User: An isoleucine on one helix of the target lies beneath both helices of the starting minibinder. The target is a dinitrogenase iron-molybdenum cofactor biosynthesis domain-containing protein from Ignavibacteria, possibly just one domain of it.

Target sequence: MTIALAVETDSFDSELSDVFGRCKYLLIYNSEDQSEKIIPNPFAAAFDGAGIQTSQLLIENNCDVLIVSKIGNQALIFLESVGIKVYKSNKDKAQSVIELFNKGKLEEMNFPNDLKRGRRKRYRNRGKF

Starting binder: MKEKIEKLKKSIRGLMKRVDEFFELIEEDPENEEIFLEYIEMLINVIKYYIKEIKELEKKLNQ

Backbone model:
Amino acid sequence: MTIALAVETDSFDSELSDVFGRCKYLLIYNSEDQSEKIIPNPFAAAFDGAGIQTSQLLIENNCDVLIVSKIGNQALIFLESVGIKVYKSNKDKAQSVIELFNKGKLEEMNFPNDLKRGRRKRYRNRGKF
Amino acid sequence: MKEKIEKLKKSIRGLMKRVDEFFELIEEDPENEEIFLEYIEMLINVIKYYIKEIKELEKKLNQ
Repeated sequence: MTIALAVETDSFDSELSDVFGRCKYLLIYNSEDQSEKIIPNPFAAAFDGAGIQTSQLLIENNCDVLIVSKIGNQALIFLESVGIKVYKSNKDKAQSVIELFNKGKLEEMNFPNDLKRGRRKRYRNRGKF
Repeated sequence: MKEKIEKLKKSIRGLMKRVDEFFELIEEDPENEEIFLEYIEMLINVIKYYIKEIKELEKKLNQ
């Protein structure tokens, strides 16, 4: 399983970024061989569309899972459409977040495509994440 | 190279399924049609880009 975390520094003890699309780095952890790498996100300062562009890096690196603090609706929709699962974590050191994920302590995020009346107004979250 | 092309095709199928789901949501929740169309547009733009990538990769395979 290949797990991506949105992080702010090029260090393995970095904290999670606040928002996925404009994170400065991606920490990529492989749970089978416990290897780690950190890649820069060239889209962190993109004028528009950073979430989708950053999401392409996950596909290029064969990621199965993304762990984030916050993510925009377009990126979440895209990642779900291509089969990448997204989990929410509070901001913390990446290694602590990986540990929580391995223990099953993080909740999966899903775009609210449930047609129940109370959820429809949450669709308006474009461009902020 | 053939492996990358198949991955792109699989991704396109997932994106197309999601486009269909948003069209269904428009019928069921017309109040939010504008934002659903924006999501559809985003998905279609990615599909177009992936098709272009496939065409380029197939051209290289035939060289």

How do the two meet?

Model: All structures and outcomes here are computed, and none has been tested experimentally. That isoleucine is the target's Ile77, a neighbor of Phe78 and Val82. The binder covers this nonpolar patch with Leu15, Arg18 and Phe22 from its first helix, and Tyr39, Met42, Leu43 and Val46 from its second. Around it, binder Lys7, Tyr39 and Tyr50 hydrogen-bond to target Asn62, Asn73 and Gln56, respectively.

User: The first trial makes Glu21Gly and Lys60Glu in the binder. What happens?

Model: It ranks far worse, with no reliable binding pose. Glu21 only grazes target Asn113 and Lys60 has no lasting contact, so the interface doesn't explain the drop.

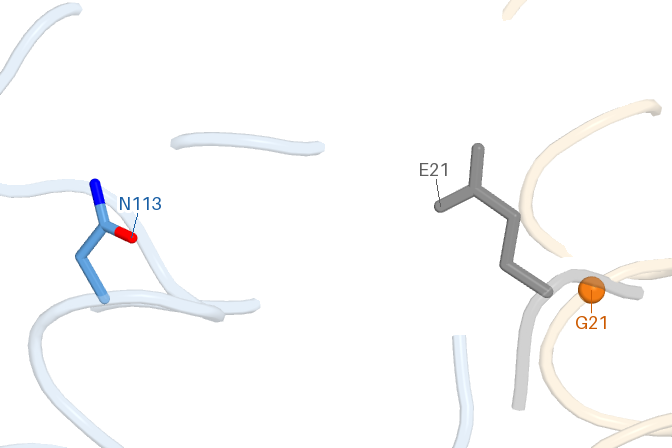
Glu21Gly beside target Asn113, with the old side chain gray, the new one orange and the target's residues blue. Here and below, any dashes link polar atoms that lie close in one sampled model; the description keeps to bonds found in a majority of the models.

User: What about Lys7Met, Gly14Asn, Asp29Trp and Glu31Trp?

Model: The predicted effect is strongly negative. Met7 loses the lysine's hydrogen bonds to target Asn62 and the Ile59 backbone. Trp29 rests on Lys116 instead of Arg120, Trp31 finds no partner, and Asn14 only brushes Ser81. The binder shifts, parting its Leu15 from Val82 and its Arg18 from Ile77, which may be the greater cost.

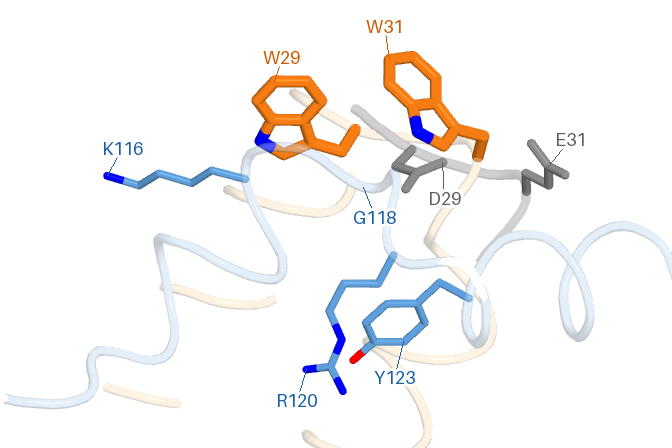
Asp29Trp and Glu31Trp with target Lys116, Gly118, Arg120 and Tyr123.

User: And Arg18Tyr with Glu38Gln?

Model: Predicted affinity is much lower, and the binder's placement becomes uncertain. Tyrosine cannot keep Arg18's salt bridge to target Glu80, while Glu38 only skims Gln74 and Arg126. Each mutation removes a charge, and their effects can't be separated.

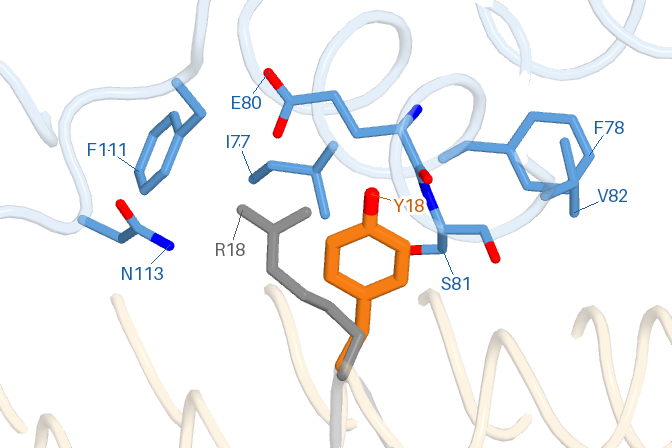
Arg18Tyr laid onto the earlier design's pose, near target Ile77, Glu80 and Ser81.

User: How does Arg18Tyr fare with Asn45Ser, Val46Asn and Lys48Arg?

Model: This ranks better, and all four carry forward in the current lead. Tyr18 lies against target Glu80 and Ser81 and hydrogen-bonds to Glu80, so the salt bridge is dispensable here. Asn46 keeps the valine's contact with Phe78 and adds a hydrogen bond to Gln56, plausibly suiting a spot where nonpolar and polar surfaces meet. Binder Met42 also reaches Phe78, while Ser45 and Arg48 stay off the target. No single mutation can take the credit.

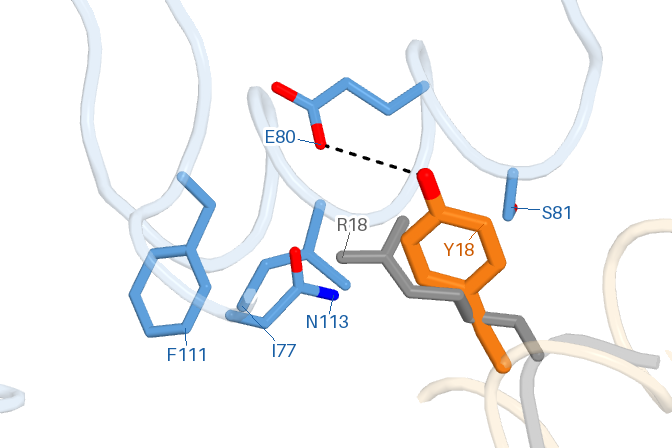
Arg18Tyr with target Ile77, Glu80, Ser81, Phe111 and Asn113.

User: What do Leu15Met, Tyr18Thr, Glu28Ala and Phe36Trp do to that lead?

Model: They rank far worse, leaving no dependable pose. In the lead, Leu15 sits on target Phe78 and Val82, while Glu28 and Phe36 contribute little contact. Threonine is probably too short to copy Tyr18's bond to Glu80, though it is only one suspect.

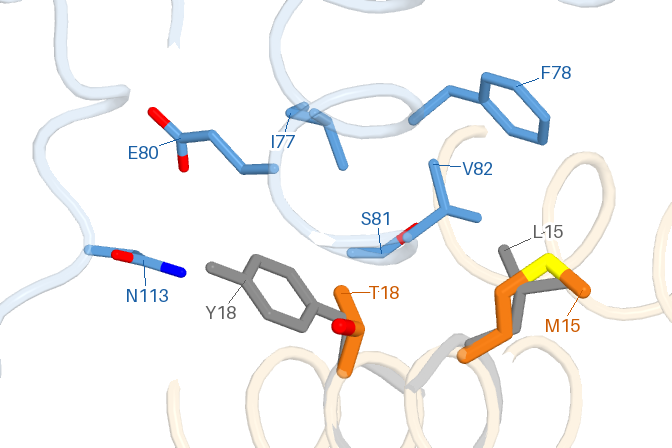
Tyr18Thr and Leu15Met laid onto the earlier design's pose, near target Phe78, Glu80, Ser81 and Val82.

User: Phe36Tyr and Tyr50Thr?

Model: The predicted effect is large and negative, with no clear docking position. Phe36 has no steady partner, whereas Tyr50 both leans on and hydrogen-bonds to target Gln56. Losing that long aromatic side chain seems the likelier cause.

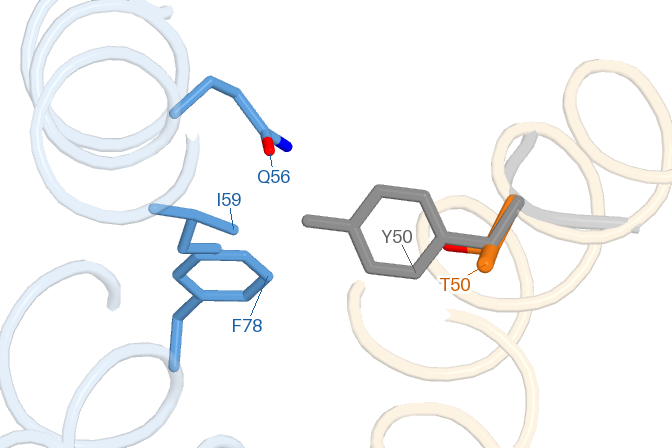
Tyr50Thr laid onto the earlier design's pose, near target Gln56, Ile59 and Phe78.

User: What comes of Ser11Thr with Leu43Glu?

Model: Predicted affinity falls sharply, and no convincing complex forms. Ser11 only grazes target Ser81 and Val82, but Leu43 rests on Ile77. Burying a carboxylate against that hydrocarbon side chain would be costly, which may explain the result.

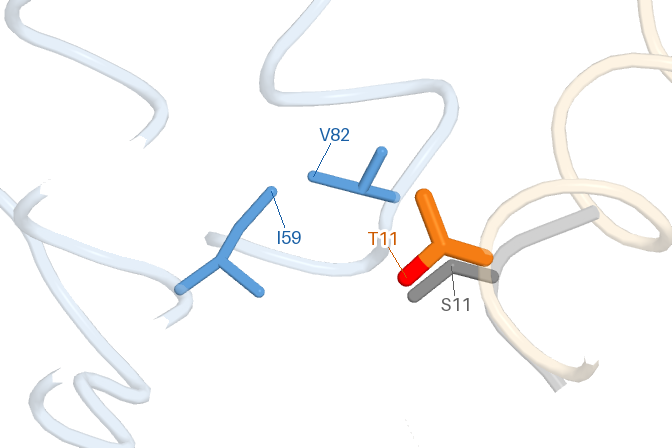
Ser11Thr beside target Ile59 and Val82.

User: And Ser11Ile with Leu15Tyr?

Model: The pair ranks far worse, without a trustworthy pose. Leu15 fits against target Phe78 and Val82, where a rigid, hydroxyl-tipped ring may be too bulky. The branched isoleucine one turn away could also crowd Val82.

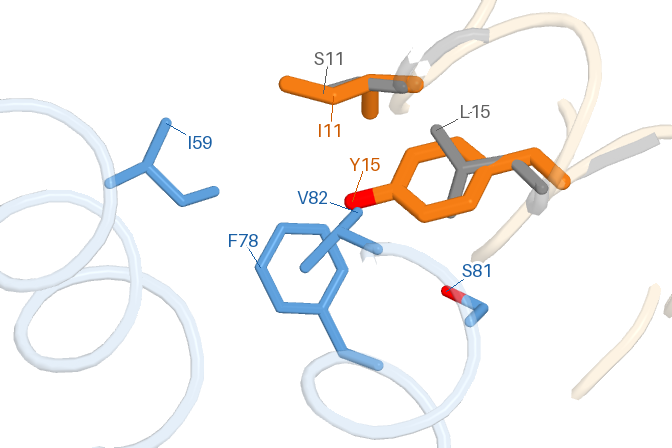
Leu15Tyr and Ser11Ile laid onto the earlier design's pose, near target Ile59, Phe78, Ser81 and Val82.

User: How about Ser11Asp and Phe22Tyr?

Model: Predicted affinity is far lower, and the pose is unresolved. Phe22 nestles against target Ile77 and Phe111, which offer no side-chain partner for an added hydroxyl. Asp11 would put a charge near Val82. Either could be unfavorable.

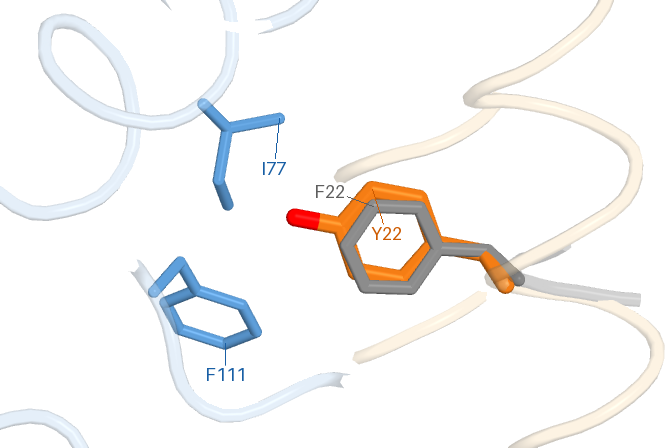
Phe22Tyr laid onto the earlier design's pose, near target Ile77 and Phe111.

User: What about Lys7Met, Ser11His, Phe36Tyr and Ile44Ser?

Model: The ranking is about the same, so the lead stays. The binder shifts, and His11 settles on target Val82, while Met7 gives up the bonds to Asn62 and Ile59. Tyr36 brushes Leu115, and Ser44 makes no lasting contact. Gains and losses may cancel. Phe36Tyr is tolerated here, strengthening the earlier suspicion of Tyr50Thr.

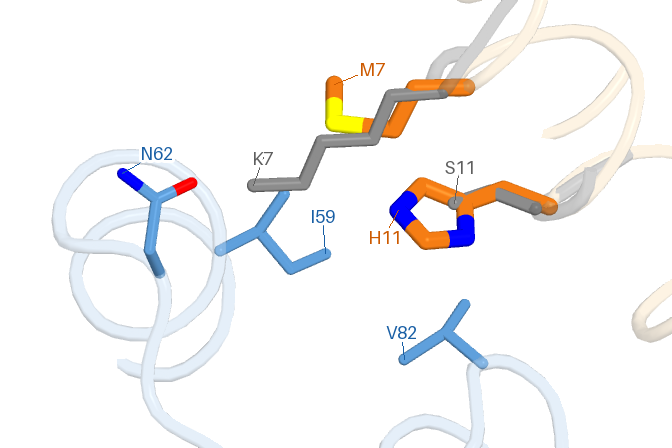
Ser11His and Lys7Met with target Ile59, Asn62 and Val82.

User: And Leu15Met with Glu38Ser?

Model: The predicted effect is positive, and both join the current lead. Met15 touches target Phe78 and Val82 as leucine does, and Ser38 skims Gln74 as glutamate does, so the contacts don't explain the gain. Flexible methionine may fit the patch more closely, but that is an inference.

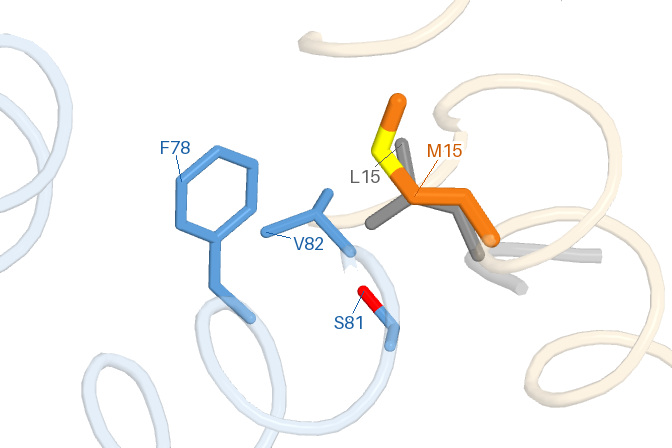
Leu15Met with target Phe78, Ser81 and Val82.

User: What happens with Phe22Ala and Leu43Asp?

Model: The design ranks far worse and has no settled pose. Both original side chains cover target Ile77, and Phe22 also meets Phe111. Alanine would leave a gap and aspartate would bring a charge, probably undoing the nonpolar packing from both sides.

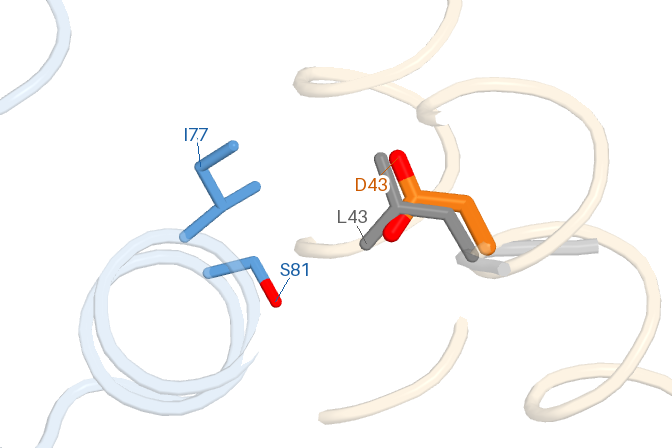
Leu43Asp laid onto the earlier design's pose, near target Ile77 and Ser81.

User: How do Ser11His and Glu21Gly do together?

Model: Predicted affinity is higher, and the current lead takes both. His11 keeps the contact that Ser11 now has with target Val82 and adds a hydrogen bond to its backbone. Gly21 gives up a salt bridge that Glu21 makes with Lys116 in the preceding lead, but target Phe129 now lies against binder Lys17 and Tyr18, with its backbone hydrogen-bonded to Lys17. Removing the glutamate may make room for that ring. Both mutations appear in earlier trials without a gain, so context seems to matter.

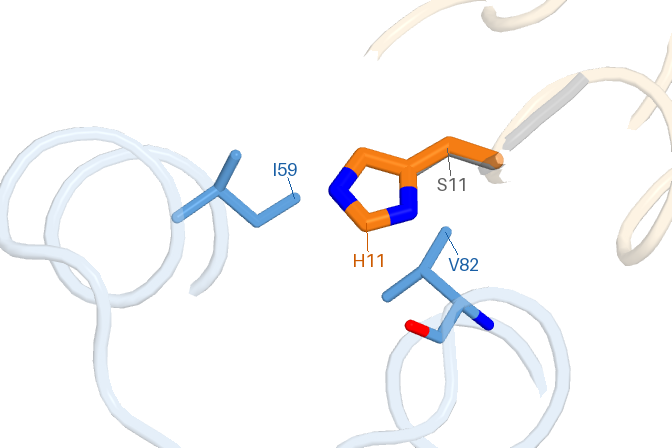
Ser11His with target Ile59 and Val82.

User: What about Lys7Val, Tyr18Glu, Glu28Gln and Leu43Tyr?

Model: The predicted effect is heavily negative, with no credible pose. Val7 cannot bond to target Asn62, Glu18 would face the like-charged Glu80, and Tyr43 may be too large against Ile77. Gln28 alters a residue resting on Arg122. The blame can't be assigned among them.

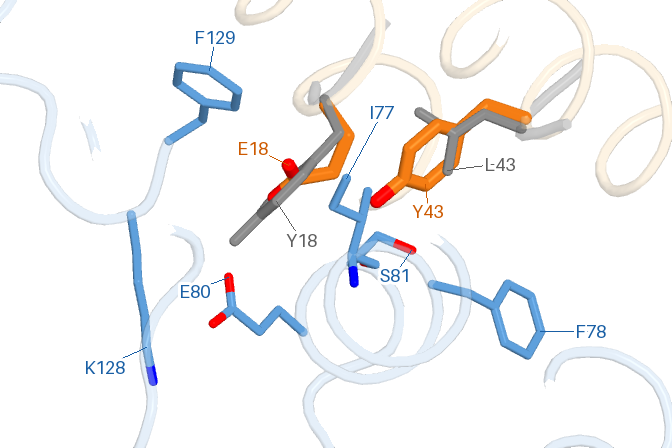
Tyr18Glu and Leu43Tyr laid onto the earlier design's pose, near target Ile77, Glu80, Ser81 and Phe129.

User: Tyr18Gln with Asn46Arg?

Model: This ranks far worse, and the binder has no well-defined position. Glutamine can hydrogen-bond but lacks the ring that Tyr18 lays against target Glu80, Ser81 and Phe129. A long, charged arginine may also fit poorly where Asn46 sits by Gln56 and Phe78.

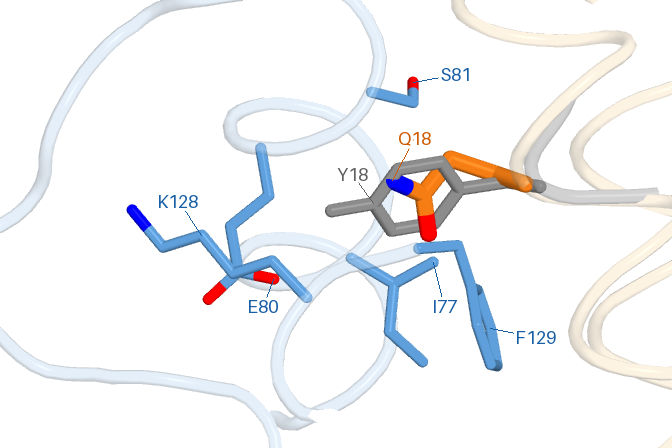
Tyr18Gln laid onto the earlier design's pose, near target Glu80, Ser81 and Phe129.

User: And Glu24Asp with Tyr39Trp?

Model: Predicted affinity is essentially unchanged, and neither is kept. The shorter Asp24 loses the salt bridge to target Arg126. Trp39 still covers Asn73 and Ile77, but drops the Asn73 hydrogen bond and trades Gln74 and Phe111 for Pro112 and Leu115. Binder Tyr18 loses its bond to Glu80, while binder Asn32 picks up Leu115 and the Lys116 backbone. The new contacts may offset the lost ones.

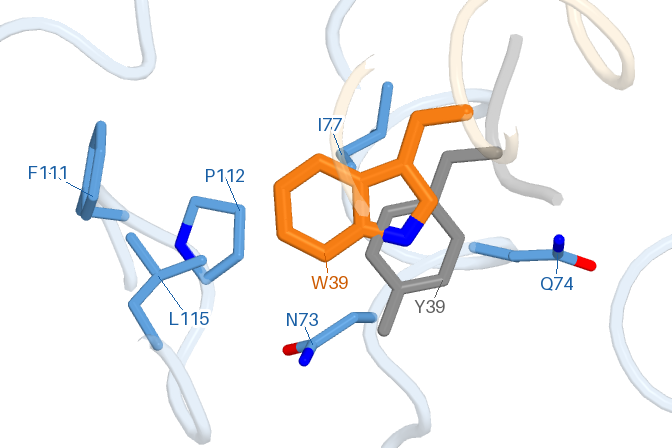
Tyr39Trp with target Asn73, Gln74, Ile77, Phe111, Pro112 and Leu115.

User: Which design is best overall?

Model: It is the lead carrying Ser11His, Leu15Met, Arg18Tyr, Glu21Gly, Glu38Ser, Asn45Ser, Val46Asn and Lys48Arg. It ranks far better than the start, and its interface is predicted with confidence.

Final binder: MKEKIEKLKKHIRGMMKYVDGFFELIEEDPENEEIFLSYIEMLISNIRYYIKEIKELEKKLNQ

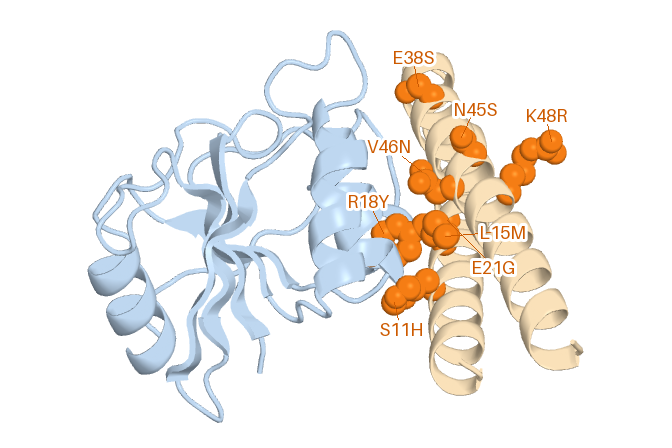
The whole final complex, with the target pale blue, the binder pale orange and the side chains that differ from the start as orange spheres.

User: So what does this target want from a binder?

Model: The predictions favor nonpolar cover over target Ile77, Phe78, Val82 and Phe111, supplied by binder Met15, Phe22, Met42 and Leu43, with tyrosine or tryptophan at 39. Around that core they favor side chains that both pack and hydrogen-bond: His11 at Val82, Tyr18 at Glu80, and Asn46 and Tyr50 at Gln56. Glycine at 21 may admit target Phe129, although the trials don't isolate it.

The predictions disfavor acidic residues at binder position 43, tyrosine at 15 or 43, tyrosine or alanine at 22, threonine, glutamate or glutamine at 18, arginine at 46 and threonine at 50. Each comes paired with other mutations, so these warnings are inferences. Peripheral contacts such as those of binder Lys7 and Glu24 look more negotiable than the packing on target Ile77.